Biochemist: The target is a DUF5017 domain-containing protein from Sphingobacteriaceae: MKKYILSLLAITTILFSACKKDNANNPAPNESGAYQPFTAGSTWSYRNETAAIGDDTDAEVEITVNTMTDATKVYNGKTFYKLTSVTGGETESTYLNFTNHVYYNYSFNAEADMALELPYLNDELAVSDTWTVPIVVAGAPESQIKGIVAEKGITKTILGKTYNNVIHNKLELQSKLGGVFTTIFTFDFYVAKNIGVIAIYTRYDDTPVSKSELINHNIK

The starting minibinder is: GRFRKILEKLGKNPRNRRIYKRFLREKKKAREAFKETGDEEGLEEVLDVLDFAFFFLILIKSAVY

A model of the two together, with the target as the first chain:
């Protein structure tokens, strides 16, 4: 009954099988993706802050360093490049792919025993264009992510650094309530050409919940 | 079921405690609003959505941060 939630997500987690580097049958990532560098050794450092909510006066701030590796895995027929993600001395893996103008993030959350494959950018879409991603979790409400291109070609200043050629996407997590998809979270993604993600701002309804902001990067 | 057990596990982890307490507060608000309307079915929907919202926030934290 409720086990088929994990079956859908287990399809996405099949991709955890160890992908050995550089055999002849492993397709290389598409390198024409201008909004995410894939060169091994490249790094991105983020300041991650969870907003103080209610009477909680302690904002939680953590630094995450992502490092692009030369390791790959295949998920849903796409070759993802592995990044190591270090926060507070703990190391996790996240994965990125570019296919046909779409930028995907894939990760597995061991605590939730589930994976998320998230198309967070399509660099061919025009402002106001949308896309949808069904989110299927058995025992949970019918849900989706609705992506909307809010701005393209803008300039954005993050932590005192100014970035050009930025795409701003809104990703809305929506759940059915009274038969109508209702937005619960809004994730504002800012992605700079030749750099990658420079900021993500998260709101619950209209209340800020968290933010991730690029401190520095070293593209190889 | 399985989803409920995952929610309980996530709520027990101290790392998630601040976010979990926020959603417990939101669920309390929803229950109080239900007392004023008498809409039991609508309340159940809202509570399920809040549980999923908590779950999704924990899940996406691993995906994009």
């Amino acid at each position: 009954m409720k086990k088929y939630i994990l079956s859908l997500l287990a399809i996405t987690t099949i991709l955890f099988s160890a992908c050995k580097k550089d055999n002849a049958n492993n397709p290389a990532p598409n390198e024409s993706g201008a909004y995410q560098p894939f060169t091994a050794g490249s790094t991105w450092s983020y300041r991650n802050e969870t907003a103080a909510i209610g009477d909680d006066t302690d904002a939680e701030v953590e630094i995450t360093v992502n490092t692009m590796t030369d390791a790959t895995k295949v998920y849903n027929g796409k070759t993802f490049y592995k990044l190591t993600s270090v926060t507070g001395g703990e190391t996790e893996s996240t994965y990125l792919n570019f296919t046909n103008h779409v930028y995907y993030n894939y990760s597995f959350n061991a605590e939730a025993d589930m994976a998320l494959e998230l198309p967070y950018l399509n660099d061919e879409l025009a402002v106001s264009d949308t896309w949808t991603v069904p989110i299927v979790v058995a025992g949970a409400p019918e849900s989706q992510i609705k992506g909307i291109v809010a701005e393209k070609g803008i300039t954005k200043t993050i932590l005192g650094k100014t970035y050009n050629n930025v795409i701003h996407n809104k990703l809305e997590l929506q759940s059915k309530l009274g038969g109508v998809f209702t937005t619960i979270f809004t994730f504002d993604f800012y992605v700079a050409k030749n750099i990658g993600v420079i900021a993500i701002y998260t709101r619950y309804d209209d209340t800020p919940v968290s933010k991730s902001e690029l401190i520095n990067h070293n593209i190889k | 079921g399985r989803f409920r057990k995952i929610l309980e596990k996530l709520g027990k982890n101290p790392r998630n405690r601040r976010i979990y307490k926020r959603f417990l507060r939101e669920k309390k608000k929803a229950r109080e609003a239900f007392k004023e309307t008498g809409d039991e079915e609508g309340l159940e929907e809202v509570l399920d959505v809040l549980d999923f919202a908590f779950f999704f926030l924990i899940l996406i934290k691993s995906a994009v941060y």

Structural biologist: All the structures and binding effects here are computed predictions, not measurements.

Biochemist: What do E26M and A53V do to the binder?

Structural biologist: E26 in helix 2 rests against target Y204, and A53 in helix 3 against target F185. The mutant is a poorer predicted binder, so the start remains the parent. Methionine keeps the Y204 contact, valine adds target L173 and I184, and the pose shifts. Valine may crowd that spot, though either substitution could be responsible.

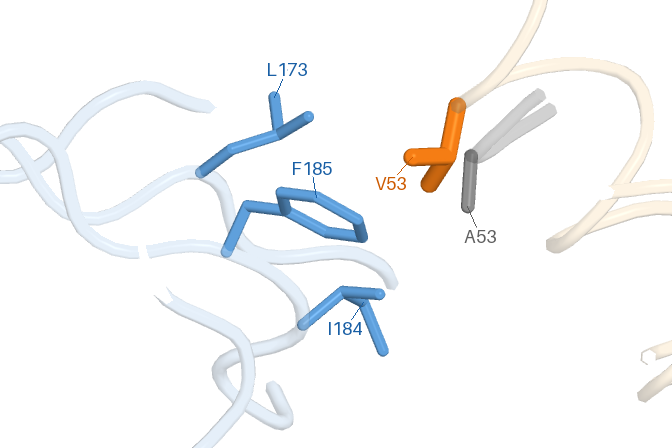
A53V beside target L173, I184 and F185, with the old side chain gray, the new one orange and target residues blue. Here and below, any dashes link polar atoms that lie close in one sampled model; a bond that most other predictions lack is treated as absent in the text.

Biochemist: How about E44Q with V64F?

Structural biologist: Both sit in helix 3, where E44 has no lasting target contact and V64 touches target F189 and I200. Predicted affinity increases, and this becomes the parent. Q44 stays free, while F64 also reaches target N105, L118 and Y120. Fuller filling of that largely hydrophobic patch is plausible, but the substitutions aren't separated.

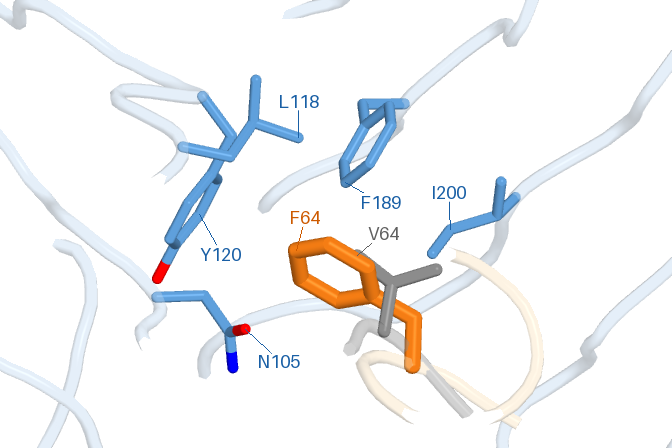
V64F among target N105, L118, Y120, F189 and I200.

Biochemist: And I6T with L50P?

Structural biologist: I6 in helix 1 meets target A112, and L50 in helix 3 meets target Y204. Predicted affinity decreases. Threonine keeps its contact, but proline only grazes Y204. Lacking a backbone NH, proline may also disturb the helix carrying most of the interface.

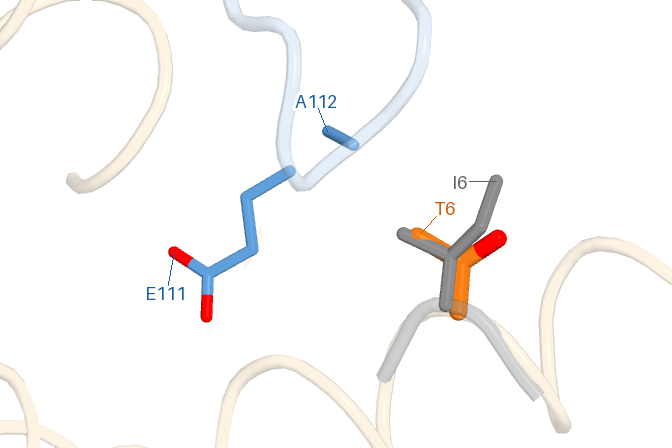
I6T near target E111 and A112.

Biochemist: What happens with N16Y and R22M?

Structural biologist: N16, in the loop before helix 2, brushes target E111, while R22 lies against target I53 and V209. Predicted affinity is about unchanged, and the parent stays. Tyrosine makes only glancing contacts; methionine keeps both of arginine's partners and adds target Y204. Perhaps the nonpolar stem of R22 matters more than its charge.

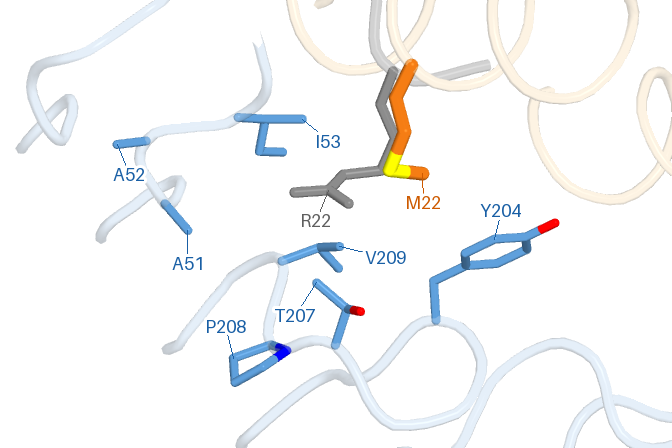
R22M with target I53, Y204 and V209.

Biochemist: What about N16R alone, replacing that light contact with target E111?

Structural biologist: It is a better predicted binder and becomes the parent. R16 itself only skims target E92, but neighboring binder R15 gains salt bridges to target E62 and E90. Extra positive charge probably suits this acidic surface and may help position the loop.

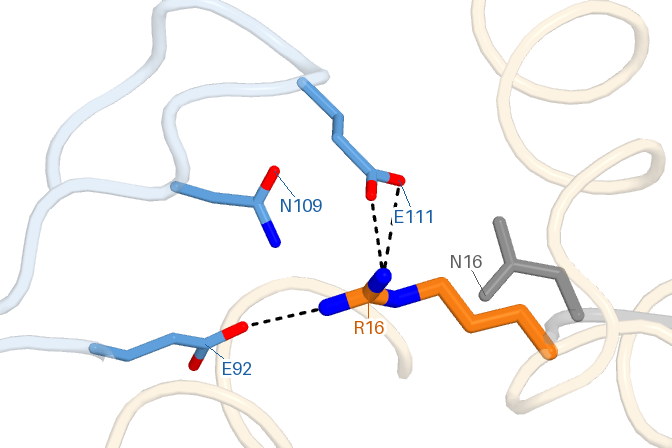
N16R near target E92, N109 and E111.

Biochemist: Suppose R15Q is combined with A53W.

Structural biologist: R15 makes those two salt bridges, and A53 nestles against target I184 and F185. This is a poorer predicted binder. Glutamine trades the bridges for a hydrogen bond to the backbone of target T87. Tryptophan reaches target S175 and L177, while binder E45 loses its hold on target L177 and G178. Lost charge and added bulk could both contribute.

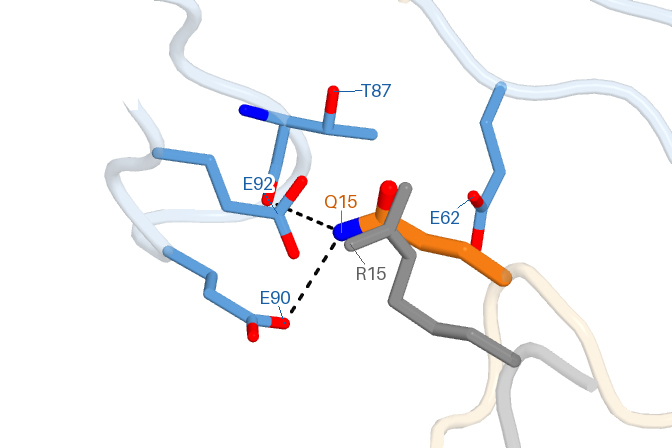
R15Q with target E62, T87, E90 and E92.

Biochemist: What does Y65F do at the binder's C-terminus?

Structural biologist: Y65 touches target N48, I200 and S212 and hydrogen-bonds to T202. Predicted affinity holds about level, so tyrosine stays. Phenylalanine loses that bond but keeps the other contacts, adding target Y46 and a backbone hydrogen bond to target T64. The hydroxyl appears dispensable.

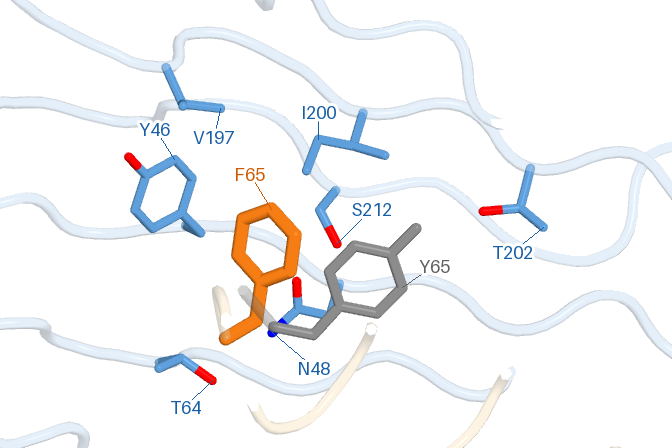
Y65F among target Y46, N48, I200, T202 and S212.

Biochemist: And V49R?

Structural biologist: V49 in helix 3 sits among target P141, S175, L177 and I184. Predicted affinity decreases sharply. Arginine retains only L177, and even the distant binder R15 loses its bridges to target E62 and E90. A long, charged side chain probably cannot fit this mostly nonpolar site without unsettling the wider interface.

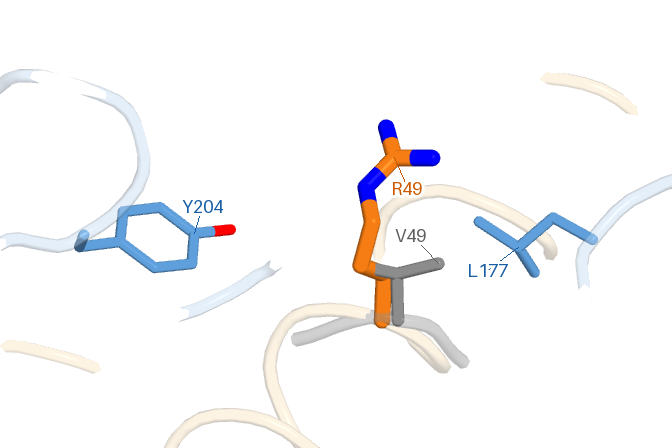
V49R near target L177 and Y204, with the old binder laid onto the new pose.

Biochemist: How does the mutant with R18N and F64L fare?

Structural biologist: R18 in helix 2 forms a salt bridge with target D56 and touches T50, D58 and E60; F64 fills the patch around target F189. It is a comparable predicted binder and isn't carried forward. Asparagine hydrogen-bonds to target T57 and the backbone of A51 and D58, while leucine keeps only target N105 and F189. The new bonds may offset the losses, or both substitutions may be tolerated.

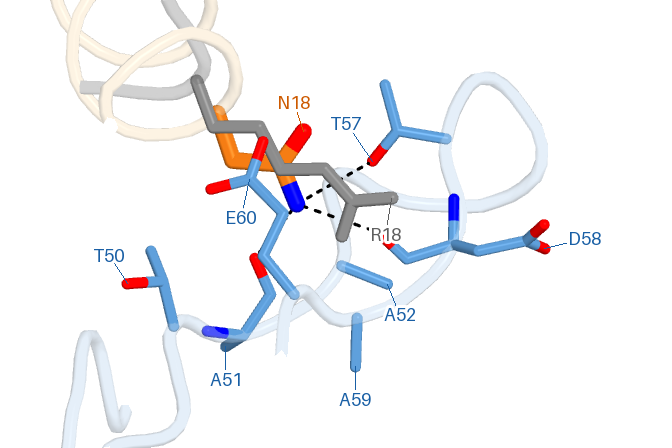
R18N beside target A51, T57, D58 and E60.

Biochemist: What about R2K with R16N?

Structural biologist: R2 in helix 1 contacts target L8, and R16 lies at the edge of target E92. Predicted affinity decreases. Lysine forms a salt bridge with target D113 and asparagine hydrogen-bonds to target E111, but binder R15 loses target T87. Since N16R helps alone, undoing it is the likelier cause.

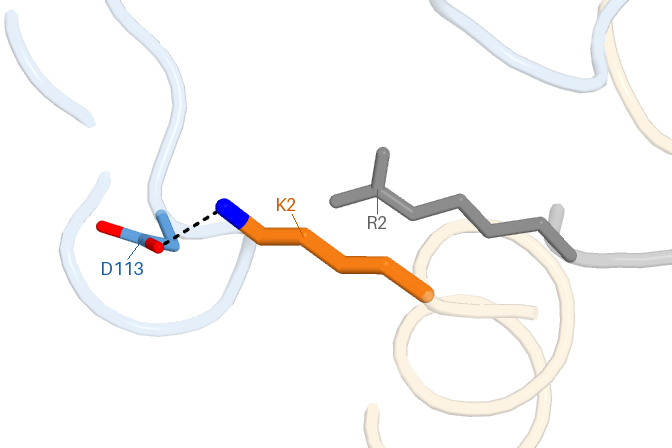
R2K near target D113, with the old binder overlaid on the new pose.

Biochemist: What does L50I do?

Structural biologist: L50 leans on target Y204. The mutant is a far poorer predicted binder. Isoleucine hardly reaches Y204, binder F54 loses target F185, and binder K21 and R25 lose target I53. The two side chains are isomers, so shape seems decisive: branching next to the backbone may spoil both the reach and the seating of the helices.

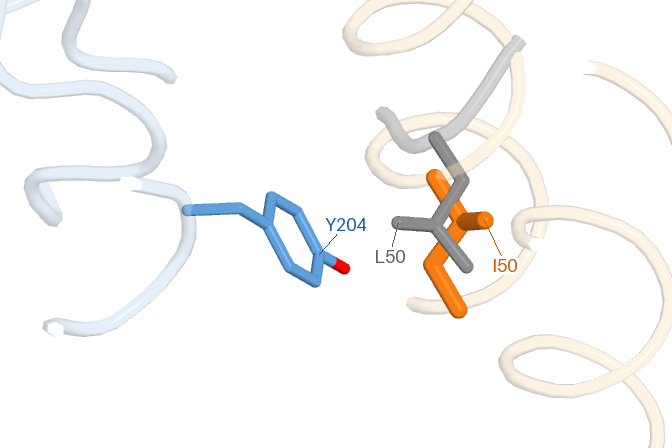
L50I beside target Y204.

Biochemist: And R2M together with F56W?

Structural biologist: R2 touches target L8, while F56 in helix 3 is surrounded by target L116, I135, I145, L173 and F187. Here predicted affinity decreases. Methionine finds no stable partner, tryptophan loses I145 and F187, and binder L59 comes away from target M114 and L116. The larger ring may fit this hydrophobic pocket badly, though R2M could share the blame.

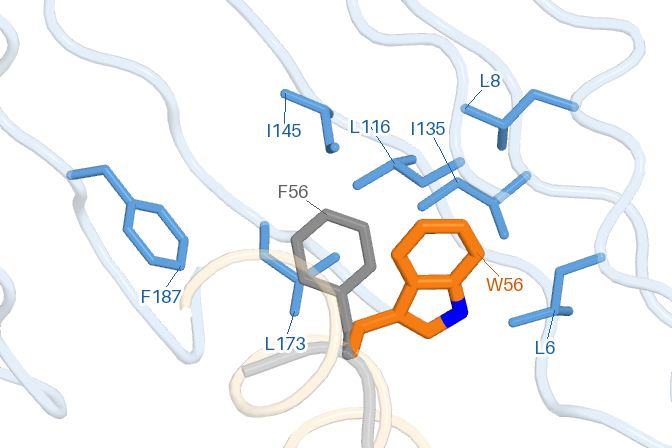
F56W among target L116, I135, I145, L173 and F187.

Biochemist: How about F52L?

Structural biologist: F52, a helical turn earlier, contacts target I135, A140, P141 and S143. There is a large decrease in predicted affinity. Leucine gives up those partners and touches only target V137. Hydrophobicity alone seems insufficient; the site probably needs the ring's reach and flat face.

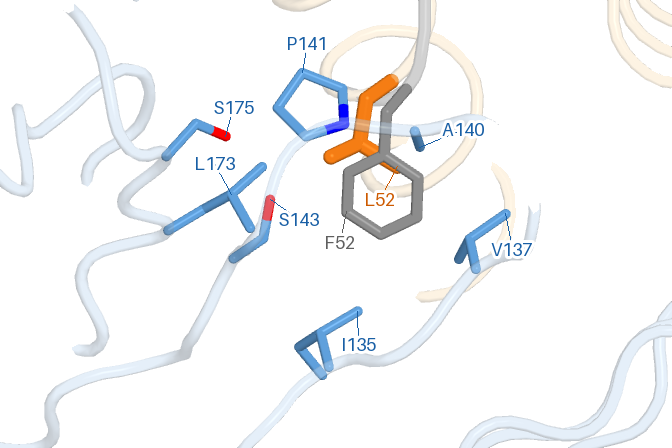
F52L with target I135, V137, A140, P141 and S143.

Biochemist: And F52W, starting from those same phenylalanine contacts?

Structural biologist: That is also a poorer predicted binder, though less severely so. Tryptophan keeps target A140 and P141 but exchanges I135 and S143 for M114 and V137. An aromatic ring apparently preserves part of the fit, with phenylalanine the closer match in size.

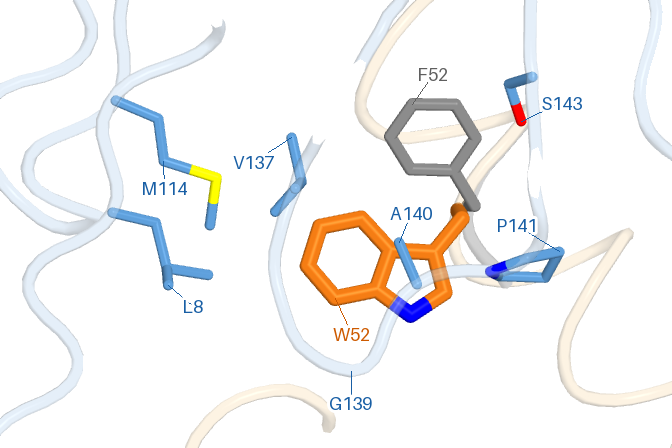
F52W with target M114, V137, A140 and P141.

Biochemist: What happens with F23S and K28E?

Structural biologist: Neither of these helix 2 residues contacts the target consistently in the parent. Predicted affinity increases, making this the new parent. The new side chains don't engage the target either. Binder R18 and R22 gain hydrogen bonds to the backbone of target A51 and A52, respectively, while R18 loses its bridge to target D56. The helix may settle differently, but the contacts don't clearly explain the gain.

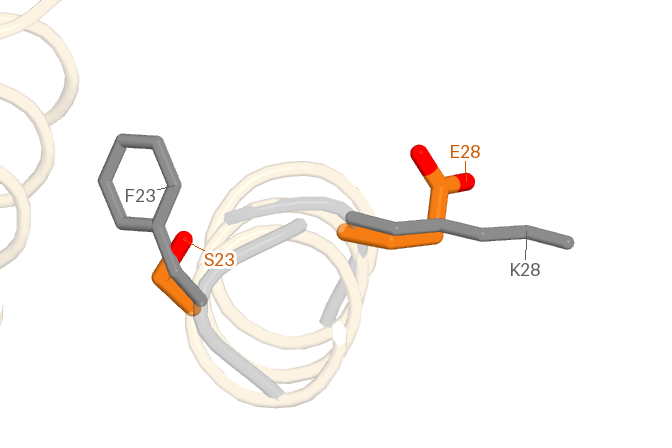
F23S and K28E, with no target residue close enough to be drawn.

Biochemist: What about K9R with R25M?

Structural biologist: K9 in helix 1 forms a salt bridge with target E111, and R25 in helix 2 rests on target I53. Predicted affinity is essentially the same, so the parent is retained. Arginine keeps the bridge and methionine the I53 contact, suggesting that each supplies the chemistry already in use.

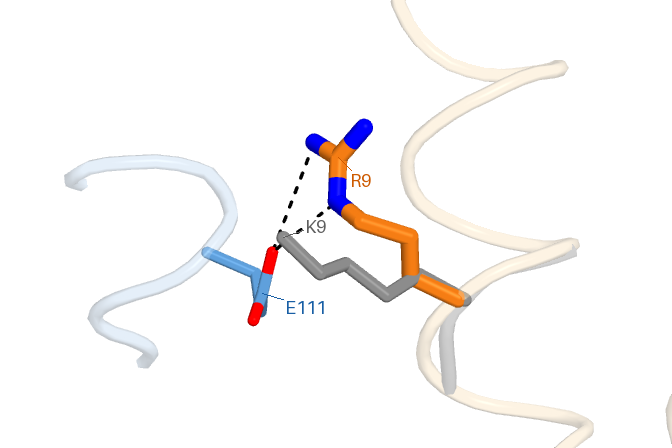
K9R beside target E111.

Biochemist: And R22W with A53Y?

Structural biologist: R22 touches target I53 and V209 and bonds to the backbone of target A52; binder A53 faces target I184 and F185. The mutant is a much poorer predicted binder. Tryptophan adds target T207 and tyrosine makes new hydrogen bonds around target S175, but binder V49 loses target I184 and binder F52 loses target S143. Bulk at either site may pry important neighbors away.

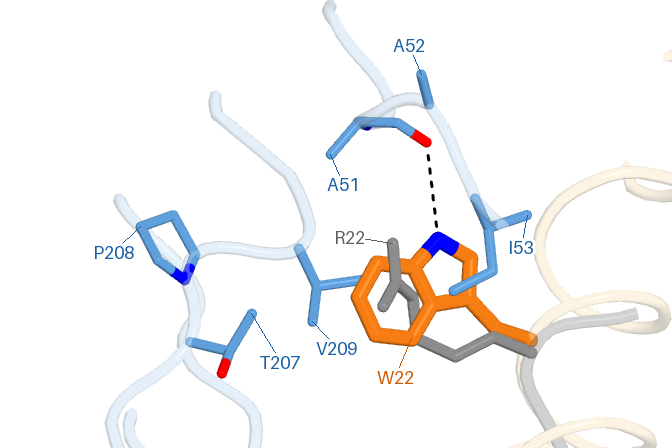
R22W among target A51, A52, I53, T207 and V209.

Biochemist: What does A53S do alone?

Structural biologist: The alanine again starts against target I184 and F185. Predicted affinity is little changed, and alanine stays. Serine keeps both contacts, although binder Y65 loses backbone hydrogen bonds to target N48 and T64. Small size may matter more here than strict hydrophobicity.

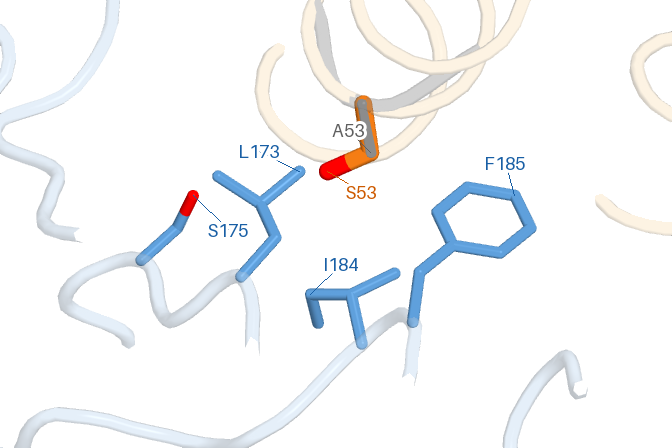
A53S near target L173, S175, I184 and F185.

Biochemist: Which design is best overall?

Structural biologist: The one carrying N16R, F23S, K28E, E44Q and V64F, a far better predicted binder than the start: GRFRKILEKLGKNPRRRRIYKRSLREKEKAREAFKETGDEEGLQEVLDVLDFAFFFLILIKSAFY

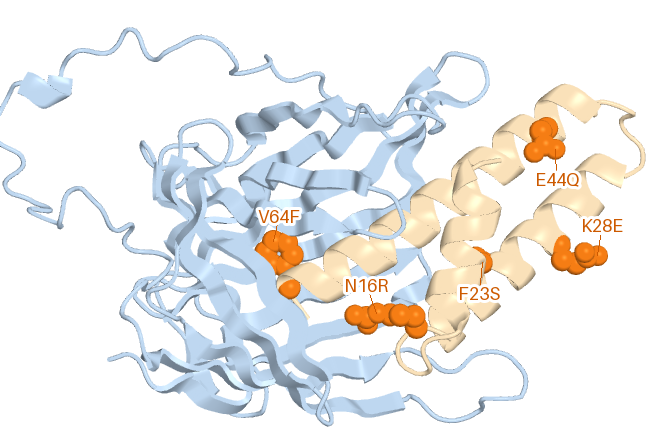
The final complex, with the target pale blue, the binder pale orange and side chains that differ from the start as orange spheres.

Biochemist: So what does this target want from a binder?

Structural biologist: The predictions favor a closely fitted hydrophobic face on helix 3, laid against the target's strands. The clearest preferences are compact, nonpolar valine at binder position 49, leucine at 50 against target Y204, and phenylalanine at 52 beside target P141. With less certainty, because the evidence comes mostly from paired substitutions, they favor alanine or serine at 53, phenylalanine at 56 and a sizable hydrophobic residue at 64.

They also favor arginine at binder position 16, and probably 15, facing target E62, E90 and E92. There is some latitude elsewhere in the binder: lysine or arginine at 9, arginine or methionine at 22 and 25, and tyrosine or phenylalanine at 65. They argue against a long charged residue at 49, isoleucine or proline at 50, leucine or tryptophan at 52, and probably extra bulk at 53 or 56, even when it brings new contacts.